Reading a helical minibinder against a nucleotidyltransferase domain, one swap at a time

The target, a polymerase beta nucleotidyltransferase domain-containing protein from Gammaproteobacteria: MKEMIPERVKTIVKVISTEFNHRFQGKANLIWFGSWIKGNAYPQSDIDLAIEYNEELNSQDLTHFRNWLDDFPTLYRIDLVDMKSASDLLKQEIKRYGQRL
The starting binder, a minibinder of 88 residues: LPPSMSKKEKLIVIKKRLFEAAENADKGSILLAKHIVRVIDKLLEDEDGSEEVIEKGKKKLIKKKKKYPDAKNDSIKDLYNDVMSVIN

Predicted complex (target, then binder):
Amino acid sequence: MKEMIPERVKTIVKVISTEFNHRFQGKANLIWFGSWIKGNAYPQSDIDLAIEYNEELNSQDLTHFRNWLDDFPTLYRIDLVDMKSASDLLKQEIKRYGQRL
Amino acid sequence: LPPSMSKKEKLIVIKKRLFEAAENADKGSILLAKHIVRVIDKLLEDEDGSEEVIEKGKKKLIKKKKKYPDAKNDSIKDLYNDVMSVIN
Repeated sequence: MKEMIPERVKTIVKVISTEFNHRFQGKANLIWFGSWIKGNAYPQSDIDLAIEYNEELNSQDLTHFRNWLDDFPTLYRIDLVDMKSASDLLKQEIKRYGQRL
Repeated sequence: LPPSMSKKEKLIVIKKRLFEAAENADKGSILLAKHIVRVIDKLLEDEDGSEEVIEKGKKKLIKKKKKYPDAKNDSIKDLYNDVMSVIN
């Protein structure tokens, strides 16, 4: 069995994904990827999220969401990757290991 | 922290201790600690040990300490002082 992800990390991800889905309502999805999902995270590892677009999003709305993340009270760095600009290697990792939220 | 430990190694230890202290901290302390961690990350990313990065970090820490005067967690306040000591 994989090591359990700490409840505090799962709670943070849940709050962030709920806010994202409220703001974008199916126009895009968040994908959780990286060390927490692969099971090799350290206790202070970044939380890596990717935006998967179903349609083009308004850039101001994305900026507002990024500002909301910046004010979110957590020590974890939230790395929010835009799938449109990600390298092919990173896209393959996200597709292989990522969890849609 | 041992005197033989490099500045970057000290910052890594302080970052770990900030995460541990934040588990029981009030919101103001968490937000202060968040910004301390962001400064630590910038310093760790700076391969050259640039004075410009250090000075920007010092200014940000001073500003954020004033922004969260309601921070109550003593361990986080001590760790703030530890970071300031390491980068001075």

The site on the target is mostly a loop running from Phe72 to Arg77, joined by Gln44 from another loop and by Arg8, Asp70 and Asp71 from helices. The binder meets it with helix 1 and helix 2. On helix 1, Phe19 packs against the target's Gln44, Leu75 and Tyr76, Ala22 sits on Leu75, and Glu23 forms a salt bridge with Arg8. On helix 2, Lys27, Ile30 and Leu31 lie against Pro73, with Ile30 also reaching Thr74. Ala33 and Val37 pack on Leu75, and the side chain of Lys34 hydrogen-bonds to the backbone of Asp70 and Phe72. Every verdict on binding below rests on a computed interface score, and the structures are modelled too; nothing here has been measured. Each trial starts from the parent, the best design so far.

In the first trial, Phe19 to Val on helix 1 is paired with Lys72 to Gln in a loop. How does the pair compare with the parent? It scores about level, so the parent stays. Phe19 packs on the target's Gln44, Leu75 and Tyr76, while the smaller Val19 keeps only Leu75. Residue 72 has no steady target contact before or after. The contacts do not explain why the lost packing leaves the score unchanged.

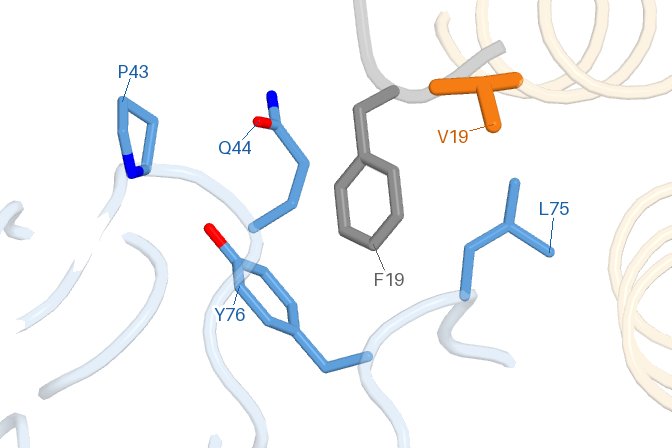
Binder Phe19 to Val beside the target's Pro43, Gln44, Leu75 and Tyr76, with the old side chain gray, the new one orange and the target blue. Only one of the repeated predictions is pictured each time, with dashes for its possible hydrogen bonds; the text goes by what most predictions agree on, which may be fewer bonds.

Next, three swaps fall together on helix 2: Ile30 to Phe, Ala33 to Phe and Val37 to Leu. What does this extra bulk do? The trial scores below the parent, which is kept. In the parent, Ile30 packs on the target's Pro73 and Thr74, while Ala33 and Val37 pack on Leu75. The variant's placement is too uncertain to read new contacts. The larger side chains may crowd the surface, but the trial cannot say which one matters.

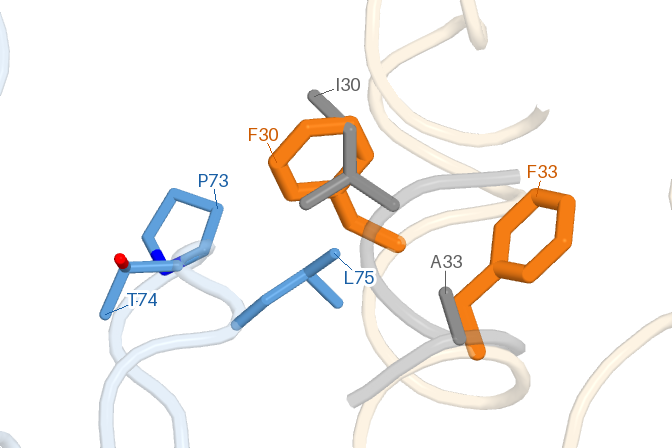
Binder Ile30 to Phe and Ala33 to Phe, near the target's Pro73, Thr74 and Leu75.

Ala22, on helix 1, becomes Met. Does a longer nonpolar side chain help here? The variant is predicted to bind worse, and the parent carries on. Ala22 packs on the target's Leu75; with Met22 the model no longer settles on a reliable arrangement. Since this swap stands alone, the drop belongs to it, and Met's greater size is the likely reason.

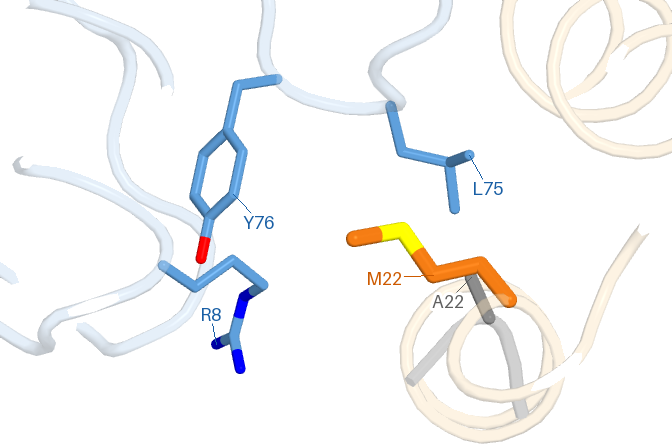
Binder Ala22 to Met, near the target's Arg8, Leu75 and Tyr76.

Now helix 2 takes Ala33 to Ser and Arg38 to Tyr. Is the modelled interface better for it? It deteriorates, and the parent is retained. Ala33 packs on the target's Leu75, whereas Arg38 has no steady contact to lose. The new pose is not dependable enough to show what replaces them. Ser's polar hydroxyl may suit nonpolar Leu75 less well than Ala's methyl, though Tyr38 could equally be responsible.

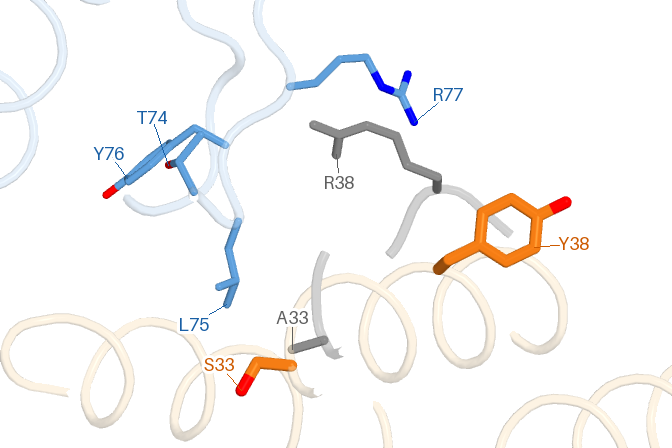
Binder Arg38 to Tyr and Ala33 to Ser, near the target's Thr74, Leu75, Tyr76 and Arg77.

Position 33 changes again, this time Ala33 to Asn, together with Lys27 to Pro, also on helix 2. What happens? The pair is predicted to destabilize the complex, so the parent remains. Lys27 packs on the target's Pro73 and Ala33 on Leu75, and neither contact can be traced with confidence in the variant. Asn is larger and more polar than Ala, a plausible mismatch for Leu75, but the effect of Pro27 is not separated from it.

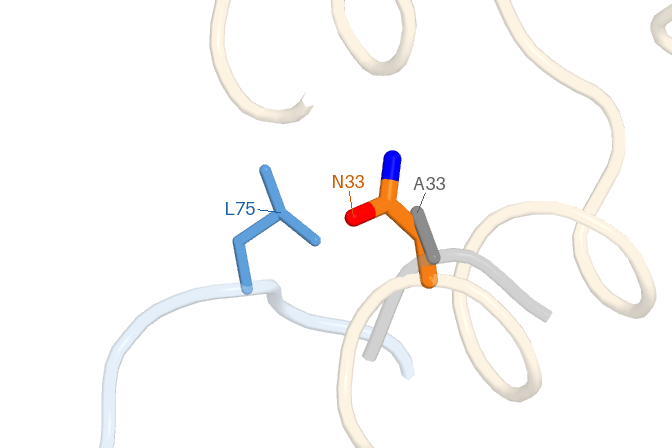
Binder Ala33 to Asn, near the target's Leu75.

What if Ala33 becomes Gly instead, while Lys42, further along helix 2, becomes Glu? This trial scores above the parent and becomes the new parent. Ala33 packs on the target's Leu75, and Gly33 only grazes it; residue 42 has no steady target contact with either side chain. The contacts therefore do not explain the gain, and the credit cannot be divided between the swaps.

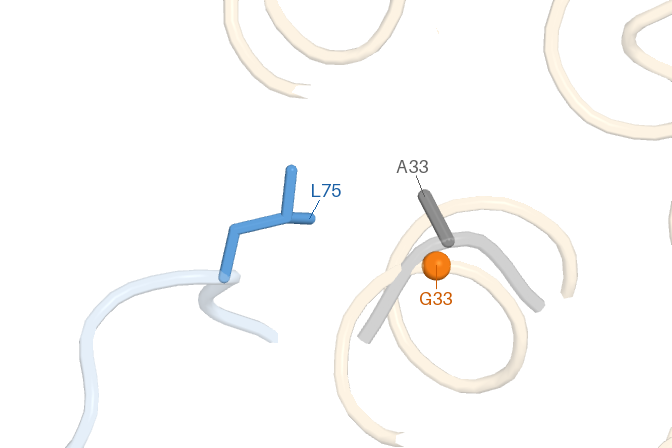
Binder Ala33 to Gly, near the target's Leu75.

Leu31 to Glu and Arg38 to Lys come next, both on helix 2. How does the new parent take them? The pair is predicted to bind far worse and is dropped. Leu31 packs on the target's Pro73, while Arg38 has no steady contact; the variant gives no pose firm enough to compare. A charged Glu is probably a poor replacement for a nonpolar side chain against Pro73, though Lys38 is not ruled out.

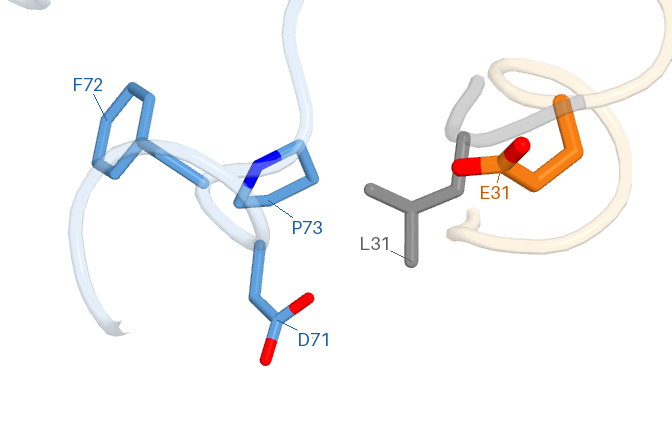
Binder Leu31 to Glu, near the target's Asp71, Phe72 and Pro73.

Back on helix 1, Phe19 becomes Met. Can a flexible nonpolar chain stand in for the aromatic ring? In this parent, the modelled interface deteriorates sharply, and the swap is not kept. Phe19 packs on the target's Gln44, Leu75 and Tyr76; where Met19 would sit is left unclear. Loss of the aromatic ring may be the cause, at least in these surroundings.

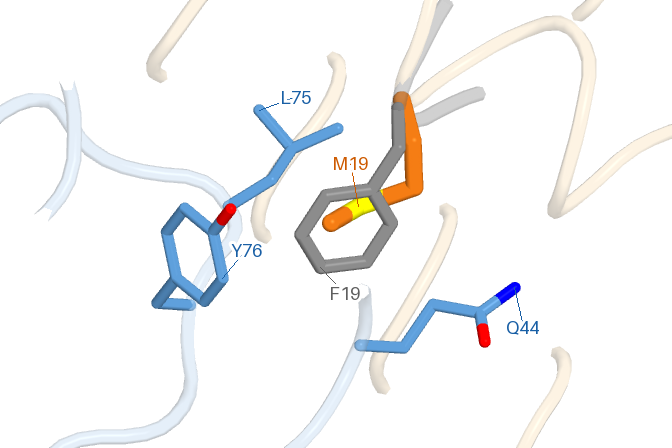
Binder Phe19 to Met, near the target's Gln44, Leu75 and Tyr76.

Lys15, also on helix 1, becomes Asn. Does a change at this position register? Yes: the variant scores below the parent, which is kept. Lys15 makes only light contact with the target's Gln44, and Asn15 makes no steady contact at all. Asn is shorter and uncharged, so reduced reach is a reasonable explanation, though the lost contact is a slender one.

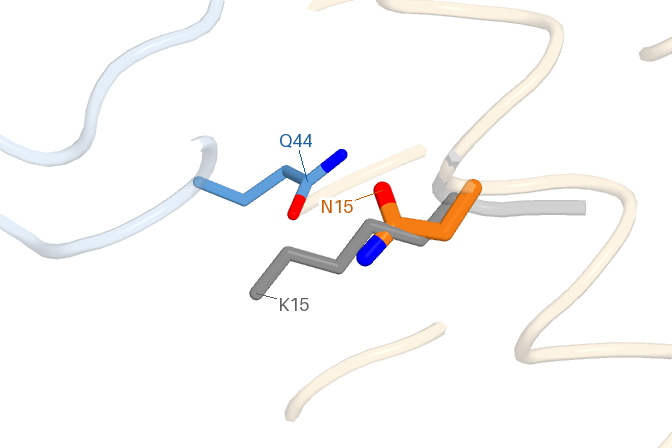
Binder Lys15 to Asn, near the target's Gln44.

Leu31 on helix 2 now becomes Tyr, on its own. What does an aromatic ring with a hydroxyl bring? The swap is predicted to stabilize the complex, and the design becomes the parent. Leu31 packs on the target's Pro73. Tyr31 keeps that packing, and its side chain adds a hydrogen bond to the backbone of Asp71. That added bond, which Leu's side chain cannot make, probably accounts for the gain.

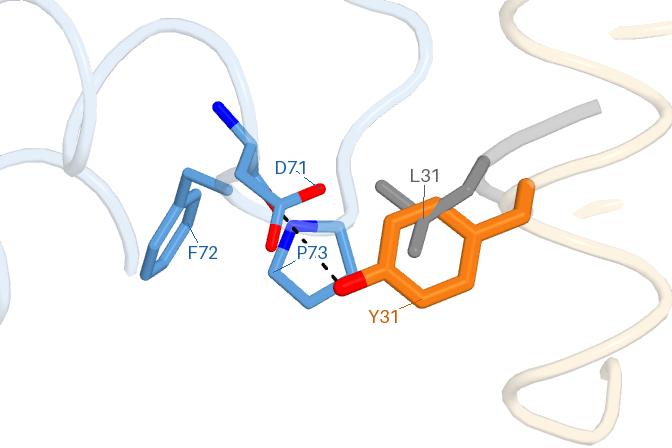
Binder Leu31 to Tyr, near the target's Asp71, Phe72 and Pro73.

Phe19 to Val returns, this time alone and in the Tyr31 parent. Does it behave as it did in the first trial? No: it scores far below the parent and is set aside. Phe19 packs on the target's Gln44, Leu75 and Tyr76, and the model offers no reliable position for Val19. Val's smaller size is a likely factor, but the earlier level result shows that the cost depends on the rest of the design.

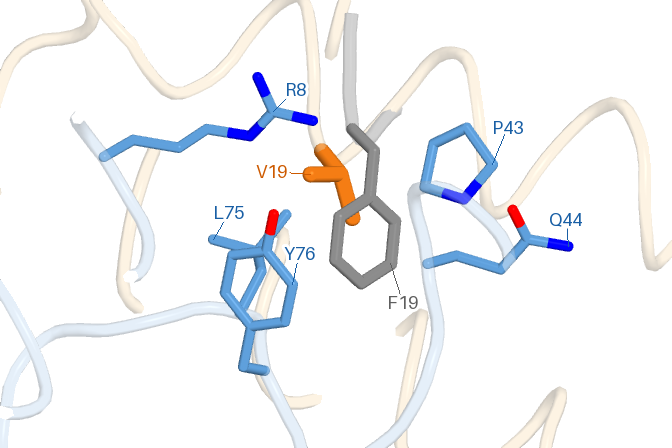
Binder Phe19 to Val in the Tyr31 parent, near the target's Arg8, Pro43, Gln44, Leu75 and Tyr76.

Lys34, on helix 2, becomes Gln. Can a neutral polar side chain do Lys's work? Alone, it is predicted to bind far worse, so Lys34 stays. In this parent, the Lys34 side chain hydrogen-bonds to the backbone of the target's Asp70 and Phe72 and packs on Thr74. Gln34 instead hydrogen-bonds to the backbone of Thr74. Losing the links to Asp70 and Phe72 may explain the drop.

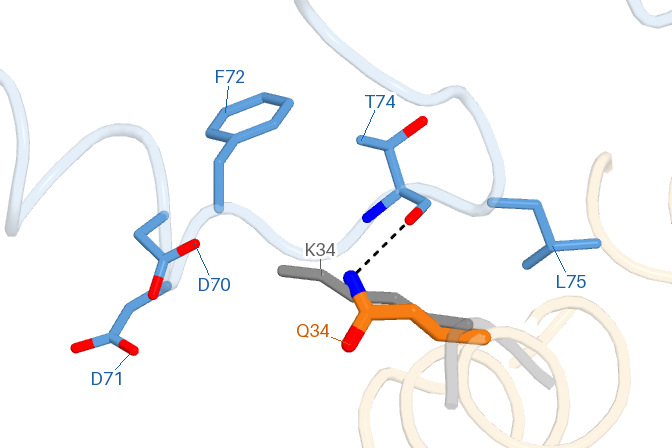
Binder Lys34 to Gln, near the target's Asp70, Asp71, Phe72, Thr74 and Leu75.

The next trial joins Phe19 to Met and Lys34 to Gln with Lys27 to Leu. What do the swaps do in company? Together they score above the parent and form the new one. Met19 packs on the target's Gln44, Leu75 and Tyr76, just as Phe19 does. Leu27 keeps Lys27's packing on Pro73. Gln34 hydrogen-bonds to the backbone of Phe72 and Thr74, giving up Lys34's link to Asp70, and unchanged Ile30 loses its packing on Thr74. The contacts do not show why the set succeeds, and no single swap can claim the gain.

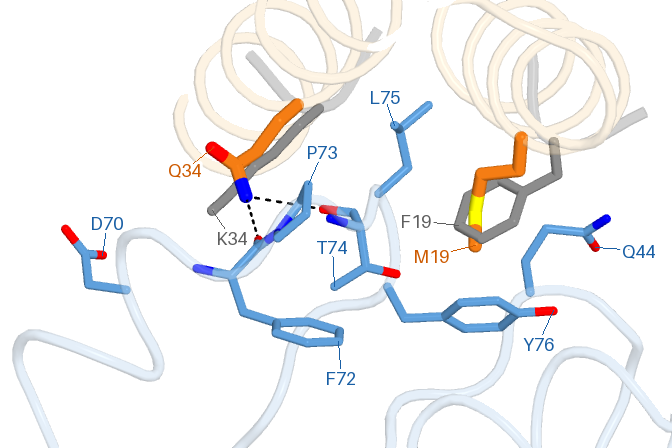
Binder Lys34 to Gln and Phe19 to Met, near the target's Gln44, Asp70, Phe72, Pro73, Thr74, Leu75 and Tyr76.

Ile30 to Phe, seen earlier in a group, is now tried alone on helix 2. Is the larger aromatic side chain acceptable? The modelled interface deteriorates badly, and Ile30 is kept. Ile30 packs on the target's Pro73, while Phe30 leaves the model without a trustworthy pose. With nothing else changed, the drop belongs to this swap, and Phe's extra bulk is the probable reason.

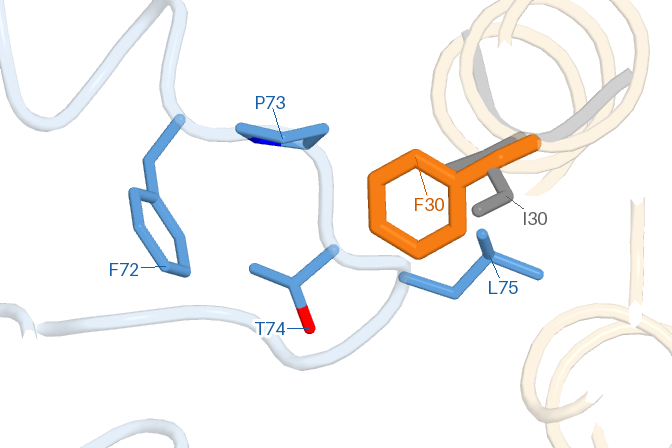
Binder Ile30 to Phe, laid onto the earlier design's pose, near the target's Phe72, Pro73, Thr74 and Leu75.

Met19 to Val on helix 1 is combined with Tyr31 to Leu on helix 2. How does the parent compare with this version? The variant scores far below it and goes no further. Met19 packs on the target's Gln44, Leu75 and Tyr76; Tyr31 packs on Pro73 and hydrogen-bonds to the backbone of Asp71. The variant's contacts cannot be read reliably. Leu's side chain cannot replace that hydrogen bond, which may contribute, but the share due to Val19 is unknown.

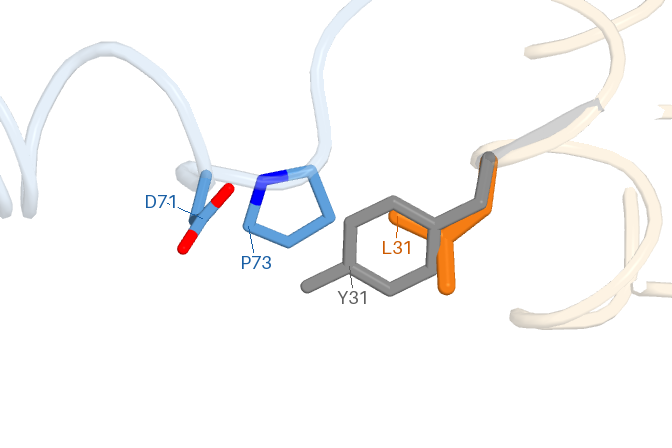
Binder Tyr31 to Leu, laid onto the earlier design's pose, near the target's Asp71 and Pro73.

Three neighbors on helix 2 change together: Ile30 to Leu, Tyr31 to Ile and Gln34 to Lys. Does this mix suit the site? It is predicted to destabilize the complex strongly, and the parent is unchanged. There, Ile30 and Tyr31 pack on the target's Pro73, Tyr31 hydrogen-bonds to the backbone of Asp71, and Gln34 does so to that of Phe72 and Thr74. The variant has no dependable pose. Ile31 has no polar group in its side chain to replace Tyr31's bond, a possible part of the loss.

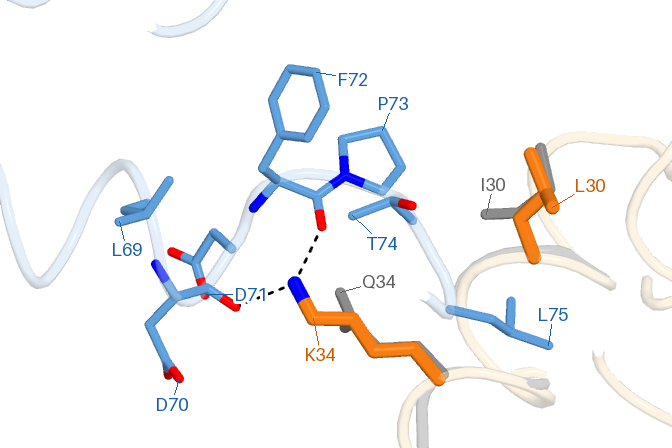
Binder Gln34 to Lys and Ile30 to Leu, near the target's Leu69, Asp70, Asp71, Phe72, Pro73, Thr74 and Leu75.

Lys16 to Glu on helix 1 and Glu45 to Ala on helix 2 alter charge at separate points. What is the result? The pair is predicted to bind far worse, and the parent holds its place. Lys16 packs on the target's Gln44, and Glu45 forms a salt bridge with Arg77. The new arrangement is unresolved, but uncharged Ala45 cannot form that salt bridge, which probably contributes. The effect of Glu16 is not isolated.

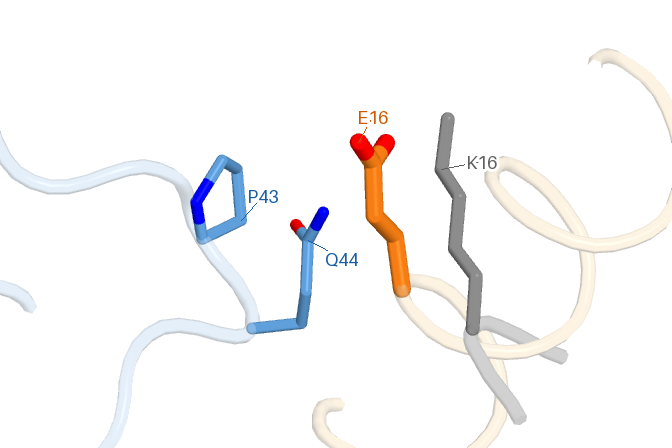
Binder Lys16 to Glu, near the target's Pro43 and Gln44.

Leu18 to Val on helix 1 is tried with Arg38 to Asp on helix 2. What follows from the smaller side chain and the reversed charge? The variant scores far below the parent, which is kept. Leu18 only brushes the target's Leu75. Arg38, which lacked a steady contact in the starting design, now forms a salt bridge with Asp70 and a side-chain hydrogen bond to its backbone. No confident contacts emerge for the variant. Asp38 would bring negative charge towards negative Asp70, a likely problem, although Val18 may also play a part.

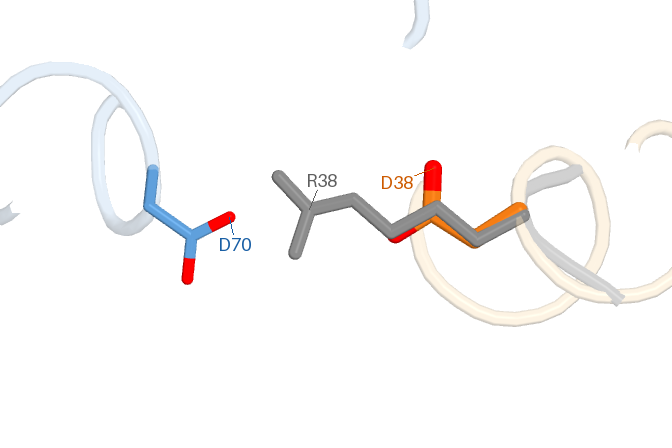
Binder Arg38 to Asp, laid onto the earlier design's pose, near the target's Asp70.

The best design overall is therefore the parent formed by the trial that joined Met19, Leu27 and Gln34. It also carries Tyr31, Gly33 and Glu42 from earlier trials, and it scores far above the starting design: LPPSMSKKEKLIVIKKRLMEAAENADLGSIYLGQHIVRVIDELLEDEDGSEEVIEKGKKKLIKKKKKYPDAKNDSIKDLYNDVMSVIN

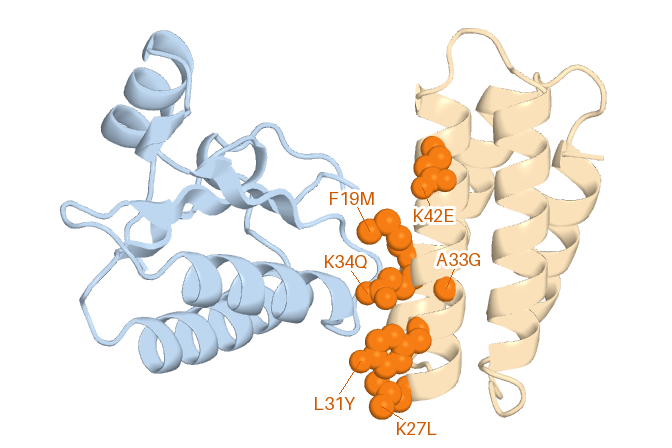
The whole final complex, with the target pale blue, the binder pale orange and the side chains that differ from the start shown as orange spheres.

What does this target want from a binder? The predictions favor nonpolar packing around Leu75 and Pro73. Near Leu75, position 19 needs a sizeable nonpolar side chain: Phe works in the earlier parents and Met in the final one, while Val ranges from level to far worse. Position 22 favors small Ala over Met. Val37 packs here too, though its only swap came in a group. Position 33 does best as Gly, but every swap there had company, so that lesson stays tentative.

Against Pro73, Ile30 is preferred to Phe, and Leu27 belongs to the winning combination. Tyr31 is the clearest gain, pairing nonpolar contact with a hydrogen bond to the backbone of Asp71. Position 34 needs a side chain that can hydrogen-bond to the loop's backbone, but whether Lys or Gln is better depends on its neighbors.

Around the edge, charges should complement the target's: Glu23 with Arg8, Arg38 with Asp70, and Glu45 with Arg77. Glu23 was never varied, and the swaps at 38 and 45 were never tested alone. Lys15 and Lys16 lie by Gln44; losing Lys15 alone is predicted to hurt, while Lys16 changed only alongside Glu45. What to avoid, on these predictions, is extra bulk at 22 and 30, and, less certainly, negative charge at 31 or 38.